The target is single-stranded DNA-binding protein from Alphaproteobacteria.

Target sequence: MQNIAEFRIIGRVGSVDTTDKVTHVSVAANYNRKDGDEWKTDTHWNRVTFFRQLAERAADLGKGDLVHITGRVRQNSYESNGETRYSVDLIAEGLGILTRGGAD

Starting minibinder sequence: SNMEDRLLAFLNAILRFVDGIIQVYIDVLLEMLQEAQDSDDDDAQARIDIITGLLRILTEIRYGFEQFIKRQKRRVRRFFGNN

In silico complex, binder last:
């Protein structure tokens, strides 16, 4: 049996950082919730990692671009102060630009 | 050269035209997505899945066309720049 761990994001690009042929993109996802009689918005930033040809496509993204991203969820681990720490990696497998931001 | 500039301008005009048309459809689908997300209907999630699939298809078509135009512009520049 093959397990599945996937993600889908529609959100606005915040930052784009290309290092050593890997592109990291932060994507804002807004969550609106009612808190008492008020509406509040939580903004969640997701760091998405792009490899190979997708990294080149992602490098051309601009702040404010509305994007559709799909991919797989992966755990990463590292040592910090003698402790094993865990993080969640979002690895892109698909990218589409829905609307260009106006900042460019 | 004058011919090179005219060919590049033509390719850019076609690109802007096709990108604009596709963006109109993307904008309509984004509005429909918002309506589905705001809906309490039992089929809201099914509509979300369909709409996001269509958005993905449109972005792939636009990207493919953008890459095609980029290649044609490179051919034009190479022909006139090297000759």
């Amino acid at each position: 049996m093959q397990n599945i761990a996937e993600f889908r994001i529609i959100g606005r690009v915040g930052s784009v950082d290309t290092t050593d042929k890997v592109t990291h993109v932060s994507v804002a996802a807004n969550y609106n919730r009612k808190d008492g009689d008020e509406w509040k918005t939580d903004t969640h930033w997701n760091r998405v990692t792009f490899f190979r040809q997708l990294a080149e496509r992602a490098a051309d993204l601009g702040k404010g671009d509305l994007v559709h991203i799909t991919g797989r969820v992966r755990q990463n681990s590292y040592e910090s102060n003698g402790e094993t720490r865990y993080s969640v990696d979002l690895i892109a497998e698909g990218l589409g630009i829905l609307t260009r931001g106006g900042a460019d | 050269s004058n011919m090179e500039d005219r060919l590049l301008a033509f390719l850019n005009a076609i690109l802007r035209f096709v990108d604009g048309i596709i963006q109109v459809y993307i904008d309509v689908l984004l509005e429909m997505l918002q309506e589905a997300q705001d809906s309490d209907d039992d089929d809201a999630q099914a509509r979300i899945d369909i709409i996001t699939g269509l958005l993905r298809i449109l972005t792939e078509i636009r990207y493919g066309f953008e890459q095609f135009i980029k290649r044609q512009k490179r051919r034009v520049r190479r022909f006139f720049g090297n000759n």

All structures and outcomes here are computed predictions, and none has been checked by experiment.

What does Leu54→Gly, in the binder's second helix, do to the starting design?

Result: The mutant ranks better and becomes the best design so far. Neither leucine nor glycine keeps up any contact with the target here, so the contacts do not explain the gain.

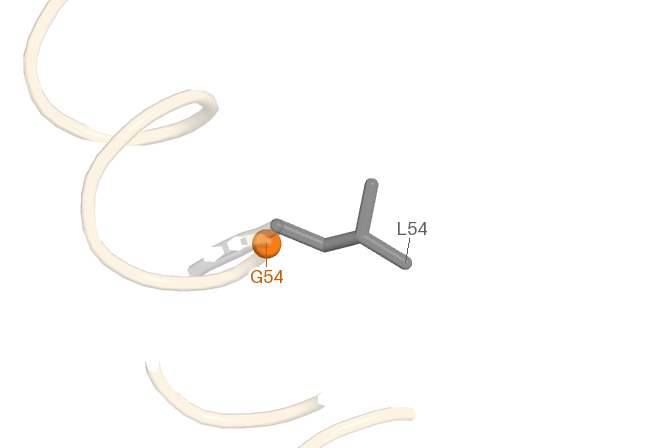
Leu54→Gly, with the old side chain gray and the new residue orange; target residues are blue in close-ups, but none is near enough to appear here. Throughout, dashed lines are the polar contacts of just the one model drawn; the text counts only contacts that most of the models share.

What happens with Arg62→Tyr, farther along the same helix?

Result: Predicted affinity is far lower, and Arg62 stays. The arginine forms a hydrogen bond with the backbone of target Ile97, whereas the mutant cannot be placed reliably on the target. A rigid ring probably cannot reproduce the reach and bonding geometry of the long, flexible arginine.

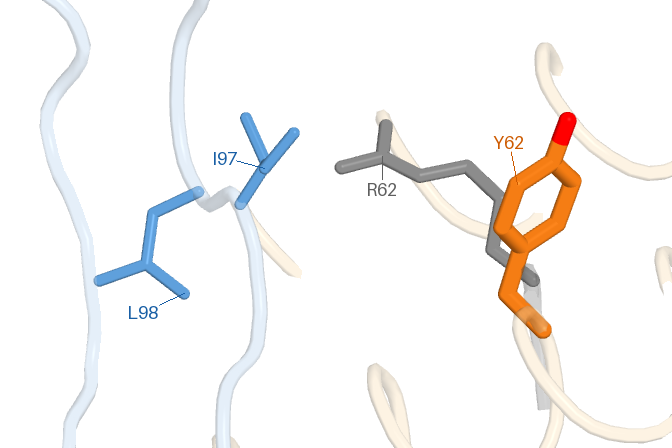
Arg62→Tyr beside target Ile97 and Leu98.

How does the binder fare with Leu30→Arg in its first helix and Tyr63→Phe in its second?

Result: It comes out far behind in the prediction, and both edits are dropped. Arg30 still lies against target Leu66 and adds a hydrogen bond to target Thr99, but it brings a positive charge near target Arg12. Phe63 rests on target Arg57 as the tyrosine does. Charge repulsion is a plausible cause, though the missing tyrosine hydroxyl may also matter.

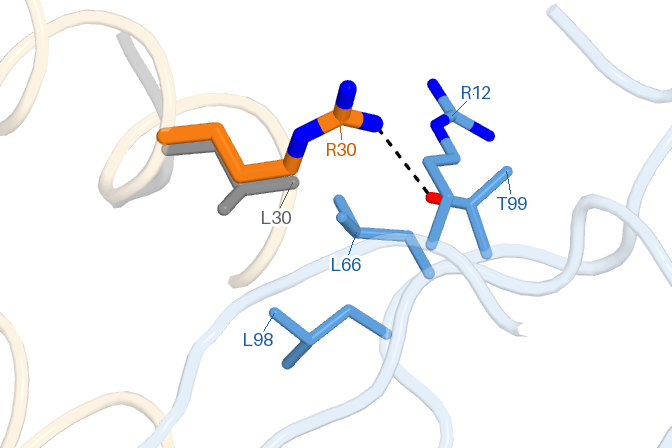
Leu30→Arg among target Arg12, Leu66, Leu98 and Thr99.

What follows from pairing Leu55→Trp with Tyr63→Asp in the second helix?

Result: The pair is predicted to impair binding severely and is discarded. Before the edits, binder Leu55 sits against target Leu98 and binder Tyr63 against target Arg57; afterward, no dependable bound arrangement emerges. Tryptophan may be too bulky, aspartate may offer too little packing surface, or both.

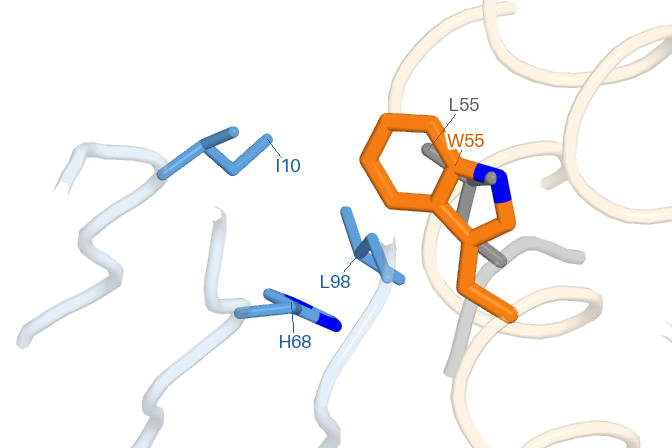
Leu55→Trp with target Ile10, His68 and Leu98.

What about the neighboring edits Leu55→Phe and Arg56→Thr?

Result: This mutant is predicted to bind more tightly, and both edits carry forward. Where leucine meets only target Leu98, Phe55 also reaches target Ile10 and His68, suggesting that a flat, nonpolar ring suits this patch of strands. Thr56 gives up most of the arginine's contact with His68, while binder Glu60 gains a salt bridge to target Arg57. This comparison alone cannot divide the credit between the edits.

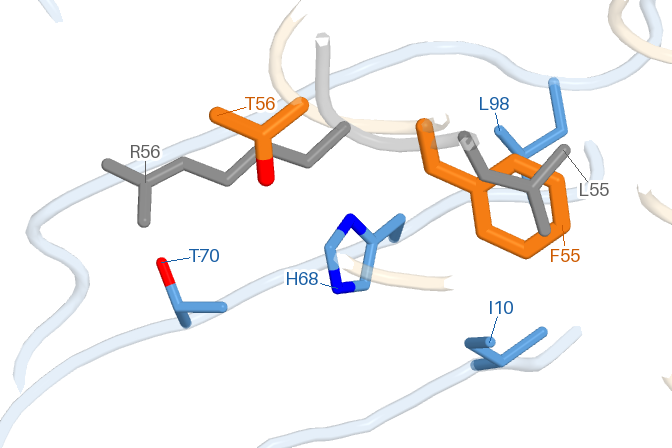
Leu55→Phe and Arg56→Thr with target Ile10, His68, Thr70 and Leu98.

Does Leu33→Asn, in the first helix, change the prediction?

Result: The ranking is about the same, so Leu33 remains. Both side chains only graze target Ile10, which may be why a polar residue of similar size is tolerated.

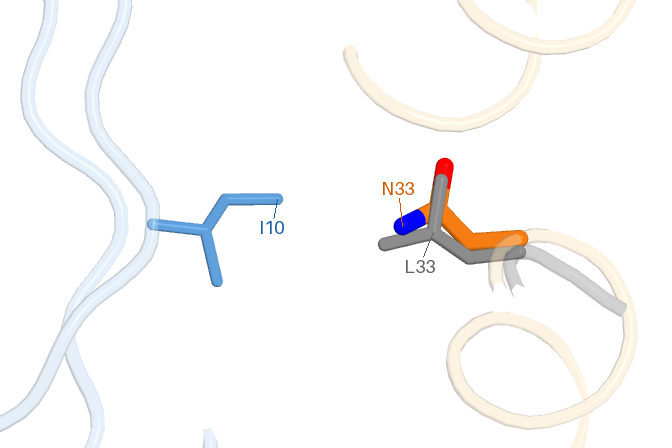
Leu33→Asn near target Ile10.

What is the effect of Gln23→Tyr, also in the first helix?

Result: The mutant ranks far worse, and Gln23 is retained. Glutamine's amide makes a hydrogen bond to the backbone of target Leu98, while tyrosine simply leans against that residue. The strand's backbone appears to need a polar partner, a role that ring packing does not fill.

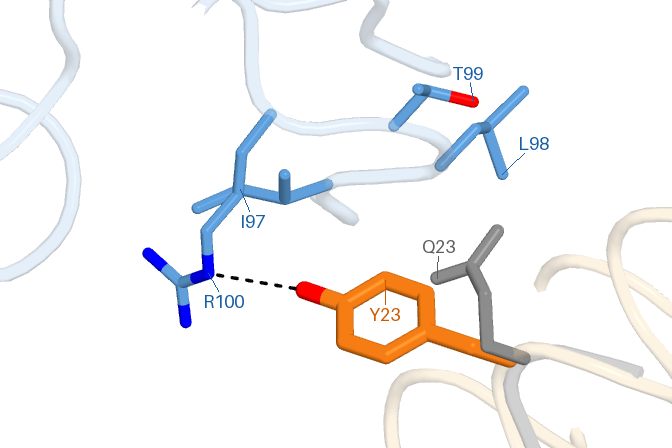
Gln23→Tyr alongside target Ile97, Leu98, Thr99 and Arg100.

How does Phe55→Met compare with the best design so far?

Result: Predicted affinity is essentially unchanged, and Phe55 stays. Methionine keeps the contact with target Leu98 but lacks the ring's contacts with target Ile10 and His68. A flexible, nonpolar side chain apparently serves about as well without them.

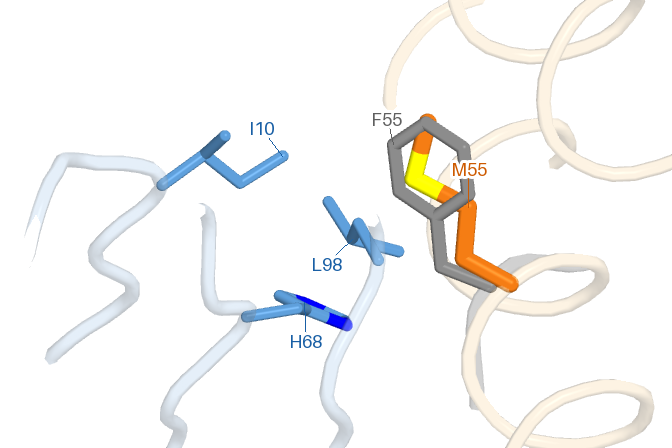
Phe55→Met with target Ile10, His68 and Leu98.

What do Glu4→Ala in the first helix and Gln45→Met in the second do together?

Result: They come out ahead in the prediction and join the best design so far. Binder position 4 has no lasting contact with the target in either form, and position 45 only brushes target Arg8 before and after. Alanine and methionine both suit helices, but the contacts offer no explanation, and neither edit can be singled out.

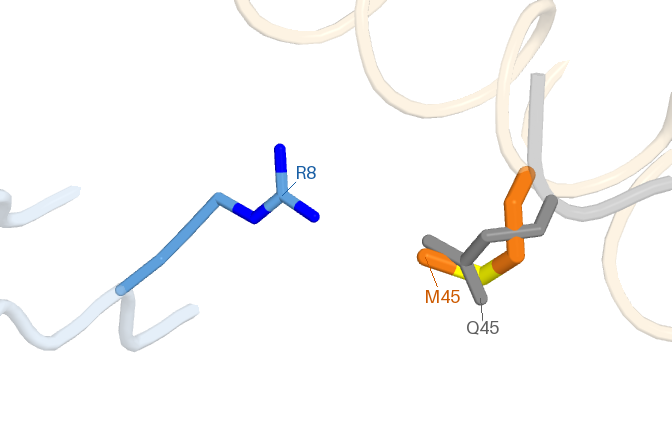
Gln45→Met near target Arg8.

Where does a mutant with Leu33→Gly and Phe55→Tyr rank?

Result: It ranks far worse and is set aside. In the best design so far, Leu33 skims target Ile10 and Phe55 covers target Ile10, His68 and Leu98; the mutant has no trustworthy placement to compare. Tyrosine may push a hydroxyl into a largely nonpolar patch, and glycine may loosen the first helix.

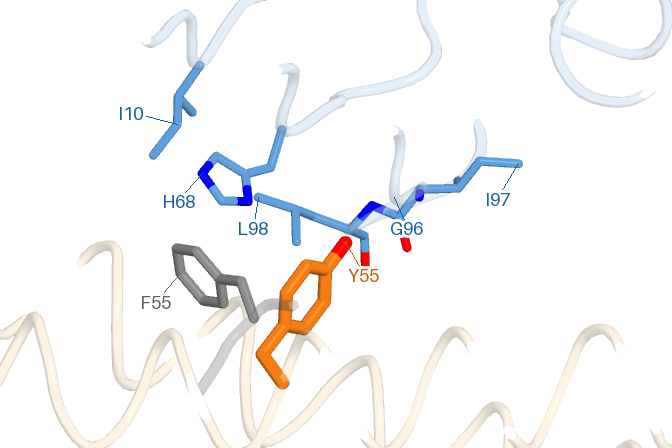
Phe55→Tyr, overlaid on the earlier design's pose, with target Ile10, His68, Gly96, Ile97 and Leu98.

How do the second-helix edits Thr52→Trp and Tyr63→Asp turn out?

Result: The mutant is predicted to bind much more weakly, so neither is kept. Trp52 spreads over target Arg8, Ile9, Ile10, His68, Ile69 and Thr70, but loses threonine's hydrogen bond to Arg8. Asp63 replaces tyrosine's packing on target Arg57 with a salt bridge, while binder Glu60 loses its own bridge to that arginine. Binder Thr59 gains a hydrogen bond to target His68. The added contacts seem not to repay the ones they displace.

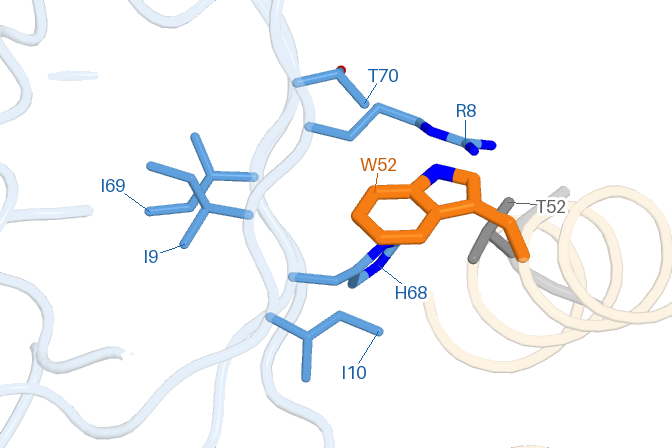
Thr52→Trp with target Arg8, Ile9, Ile10, His68, Ile69 and Thr70.

What happens when Ile48→Pro accompanies Arg62→Ala in the second helix?

Result: Predicted affinity is lower, and the edits are dropped. Proline loses isoleucine's faint contact with target Arg8, and alanine cannot supply the side-chain hydrogen bond to the backbone of target Ile97. The cost could come from that missing bond or from proline's tendency to disrupt helices.

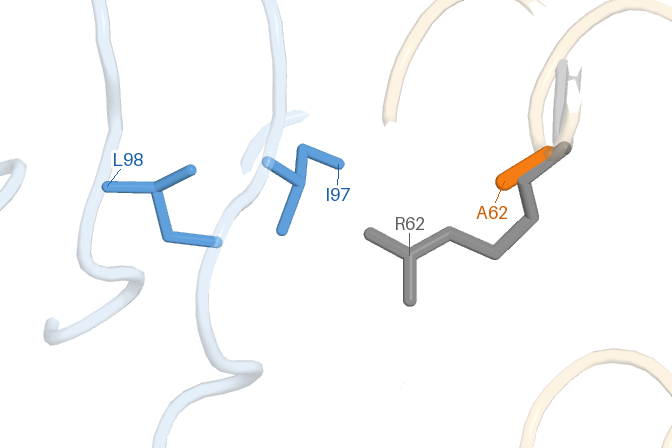
Arg62→Ala beside target Ile97 and Leu98.

What comes of Met45→Glu with Gly64→Asn, both in the second helix?

Result: The mutant comes out about level in the prediction and is not adopted. Glu45 loses methionine's glancing contact with target Arg8 and, despite its opposite charge, forms no steady salt bridge there. Binder position 64 does not engage the target with either residue.

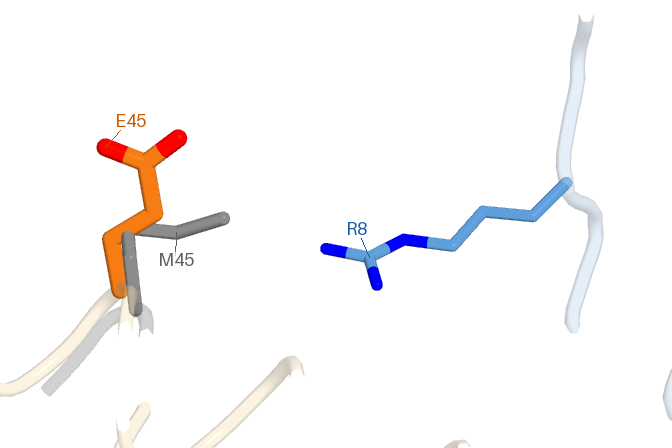
Met45→Glu near target Arg8.

What does Phe55→Leu, a return to the starting residue, do?

Result: It is predicted to impair binding, so Phe55 remains. Leucine holds on to target Leu98 but not target Ile10 or His68, and binder Leu30 loses its contact with target Leu66. With Thr56 present in both designs, this isolates an advantage of phenylalanine over leucine. The ring's wider reach is probably not the whole reason, since methionine also lacks it and ranks about level with phenylalanine.

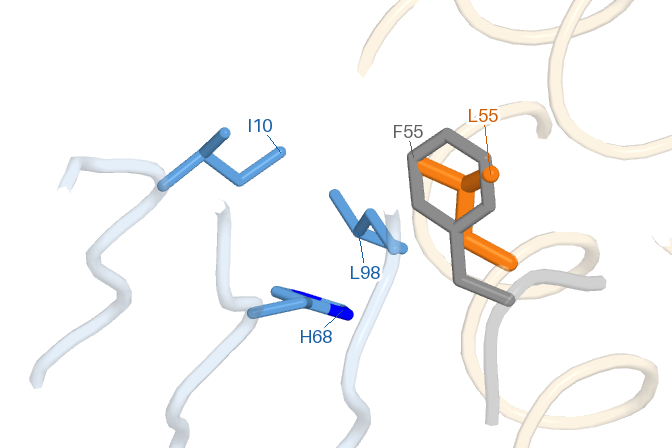
Phe55→Leu with target Ile10, His68 and Leu98.

How does the binder respond to Glu60→Ile and Arg62→Val?

Result: It falls far behind in the prediction, and both charged residues stay. The edits remove the groups that form a salt bridge with target Arg57 and a hydrogen bond with the backbone of target Ile97, and the mutant's position on the target becomes uncertain. Both replacements also branch close to the backbone, which may weaken the second helix.

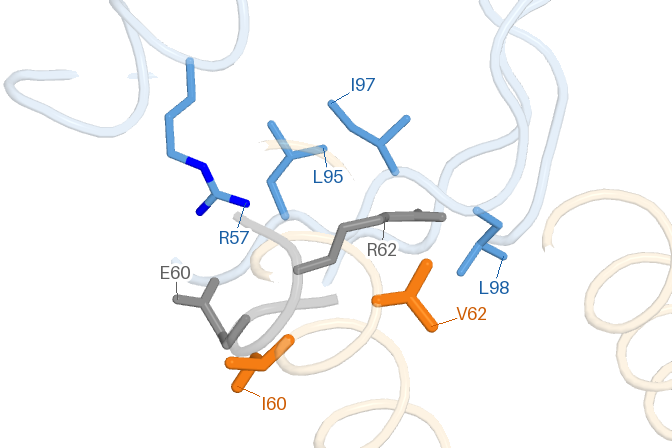
Glu60→Ile and Arg62→Val with target Arg57, Leu95, Ile97 and Leu98.

What is predicted for Thr52→Asn combined with Tyr63→Glu?

Result: Predicted affinity is much lower, and the pair is discarded. Asn52 still rests on target Arg8, but its hydrogen bond goes to target His68 instead. Glu63 keeps contact with target Arg57 and adds a salt bridge, while binder Glu60 loses its own. As with aspartate, an acid at position 63 seems to displace an existing bridge, although both mutants also alter Thr52.

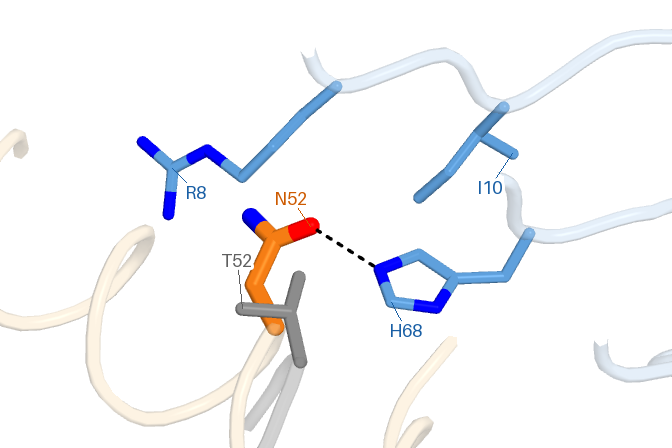
Thr52→Asn with target Arg8, Ile10 and His68.

Does Leu7→Ile, early in the first helix, make a difference?

Result: The two designs rank about equally, and Leu7 is kept. The side chains are similar in size and chemistry, and neither has a persistent contact with the target.

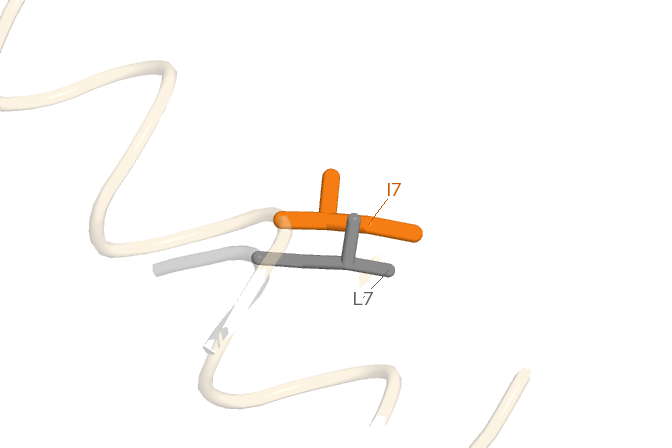
Leu7→Ile, with no target residue near enough to be shown.

How does Ile48→Pro fare together with Arg62→Glu?

Result: The mutant ranks worse and is not carried forward. Glu62 only grazes target Ile97, and its carboxylate cannot donate a hydrogen bond as arginine does. Pro48 loses the light contact with target Arg8, which also loses its salt bridge to binder Asp49 and its hydrogen bond to binder Thr52. Proline may distort this stretch of helix, but those two losses do not appear when it is paired with Ala62.

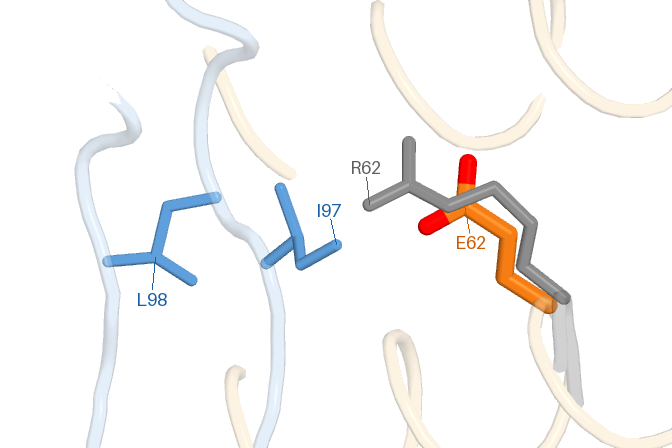
Arg62→Glu beside target Ile97 and Leu98.

The best design overall carries Glu4→Ala, Gln45→Met, Leu54→Gly, Leu55→Phe and Arg56→Thr. It ranks far better than the starting design, and its interface is predicted with confidence.

Final sequence: SNMADRLLAFLNAILRFVDGIIQVYIDVLLEMLQEAQDSDDDDAMARIDIITGGFTILTEIRYGFEQFIKRQKRRVRRFFGNN

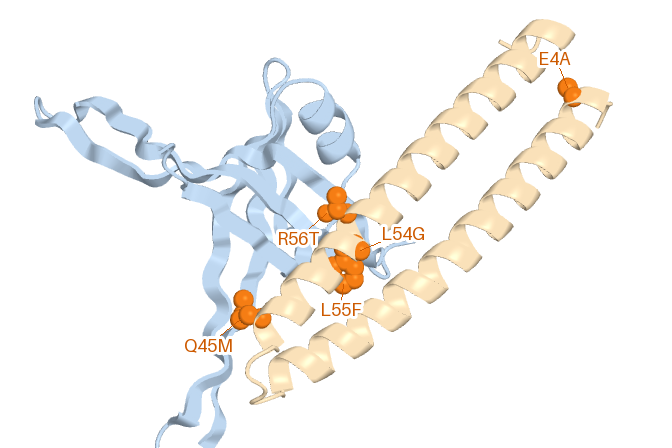
The whole final complex, with the target pale blue, the binder pale orange and the side chains that differ from the start as orange spheres.

Against this target, the predictions favor a binder that covers the strands with nonpolar side chains and surrounds them with well-placed polar ones. From the first helix, Ile26 and Leu30 lie against target Leu98 and Leu66, respectively. From the second, Thr59 meets target Gly96, and Phe55 spans target Ile10, His68 and Leu98. Position 55 does best with phenylalanine or methionine and less well with leucine, while tryptophan and tyrosine appear only in double mutants that rank far worse.

The predictions also favor hydrogen bonds to the target's backbone, from binder Gln23 to Leu98 and from binder Arg62 to Ile97; tyrosine at either position is enough for a large predicted loss. Target Arg8 is best met by the acidic Asp49 and the small hydroxyl-bearing Thr52 of the binder, and target Arg57 by its acidic Glu60 and aromatic Tyr63, though this rests on modelled contacts and paired edits. With the same caution, the predictions argue against a positive charge at binder position 30, an acid at 63, and proline at 48. Extra contacts alone do not guarantee a better ranking, and positions with little or no target contact can still improve it.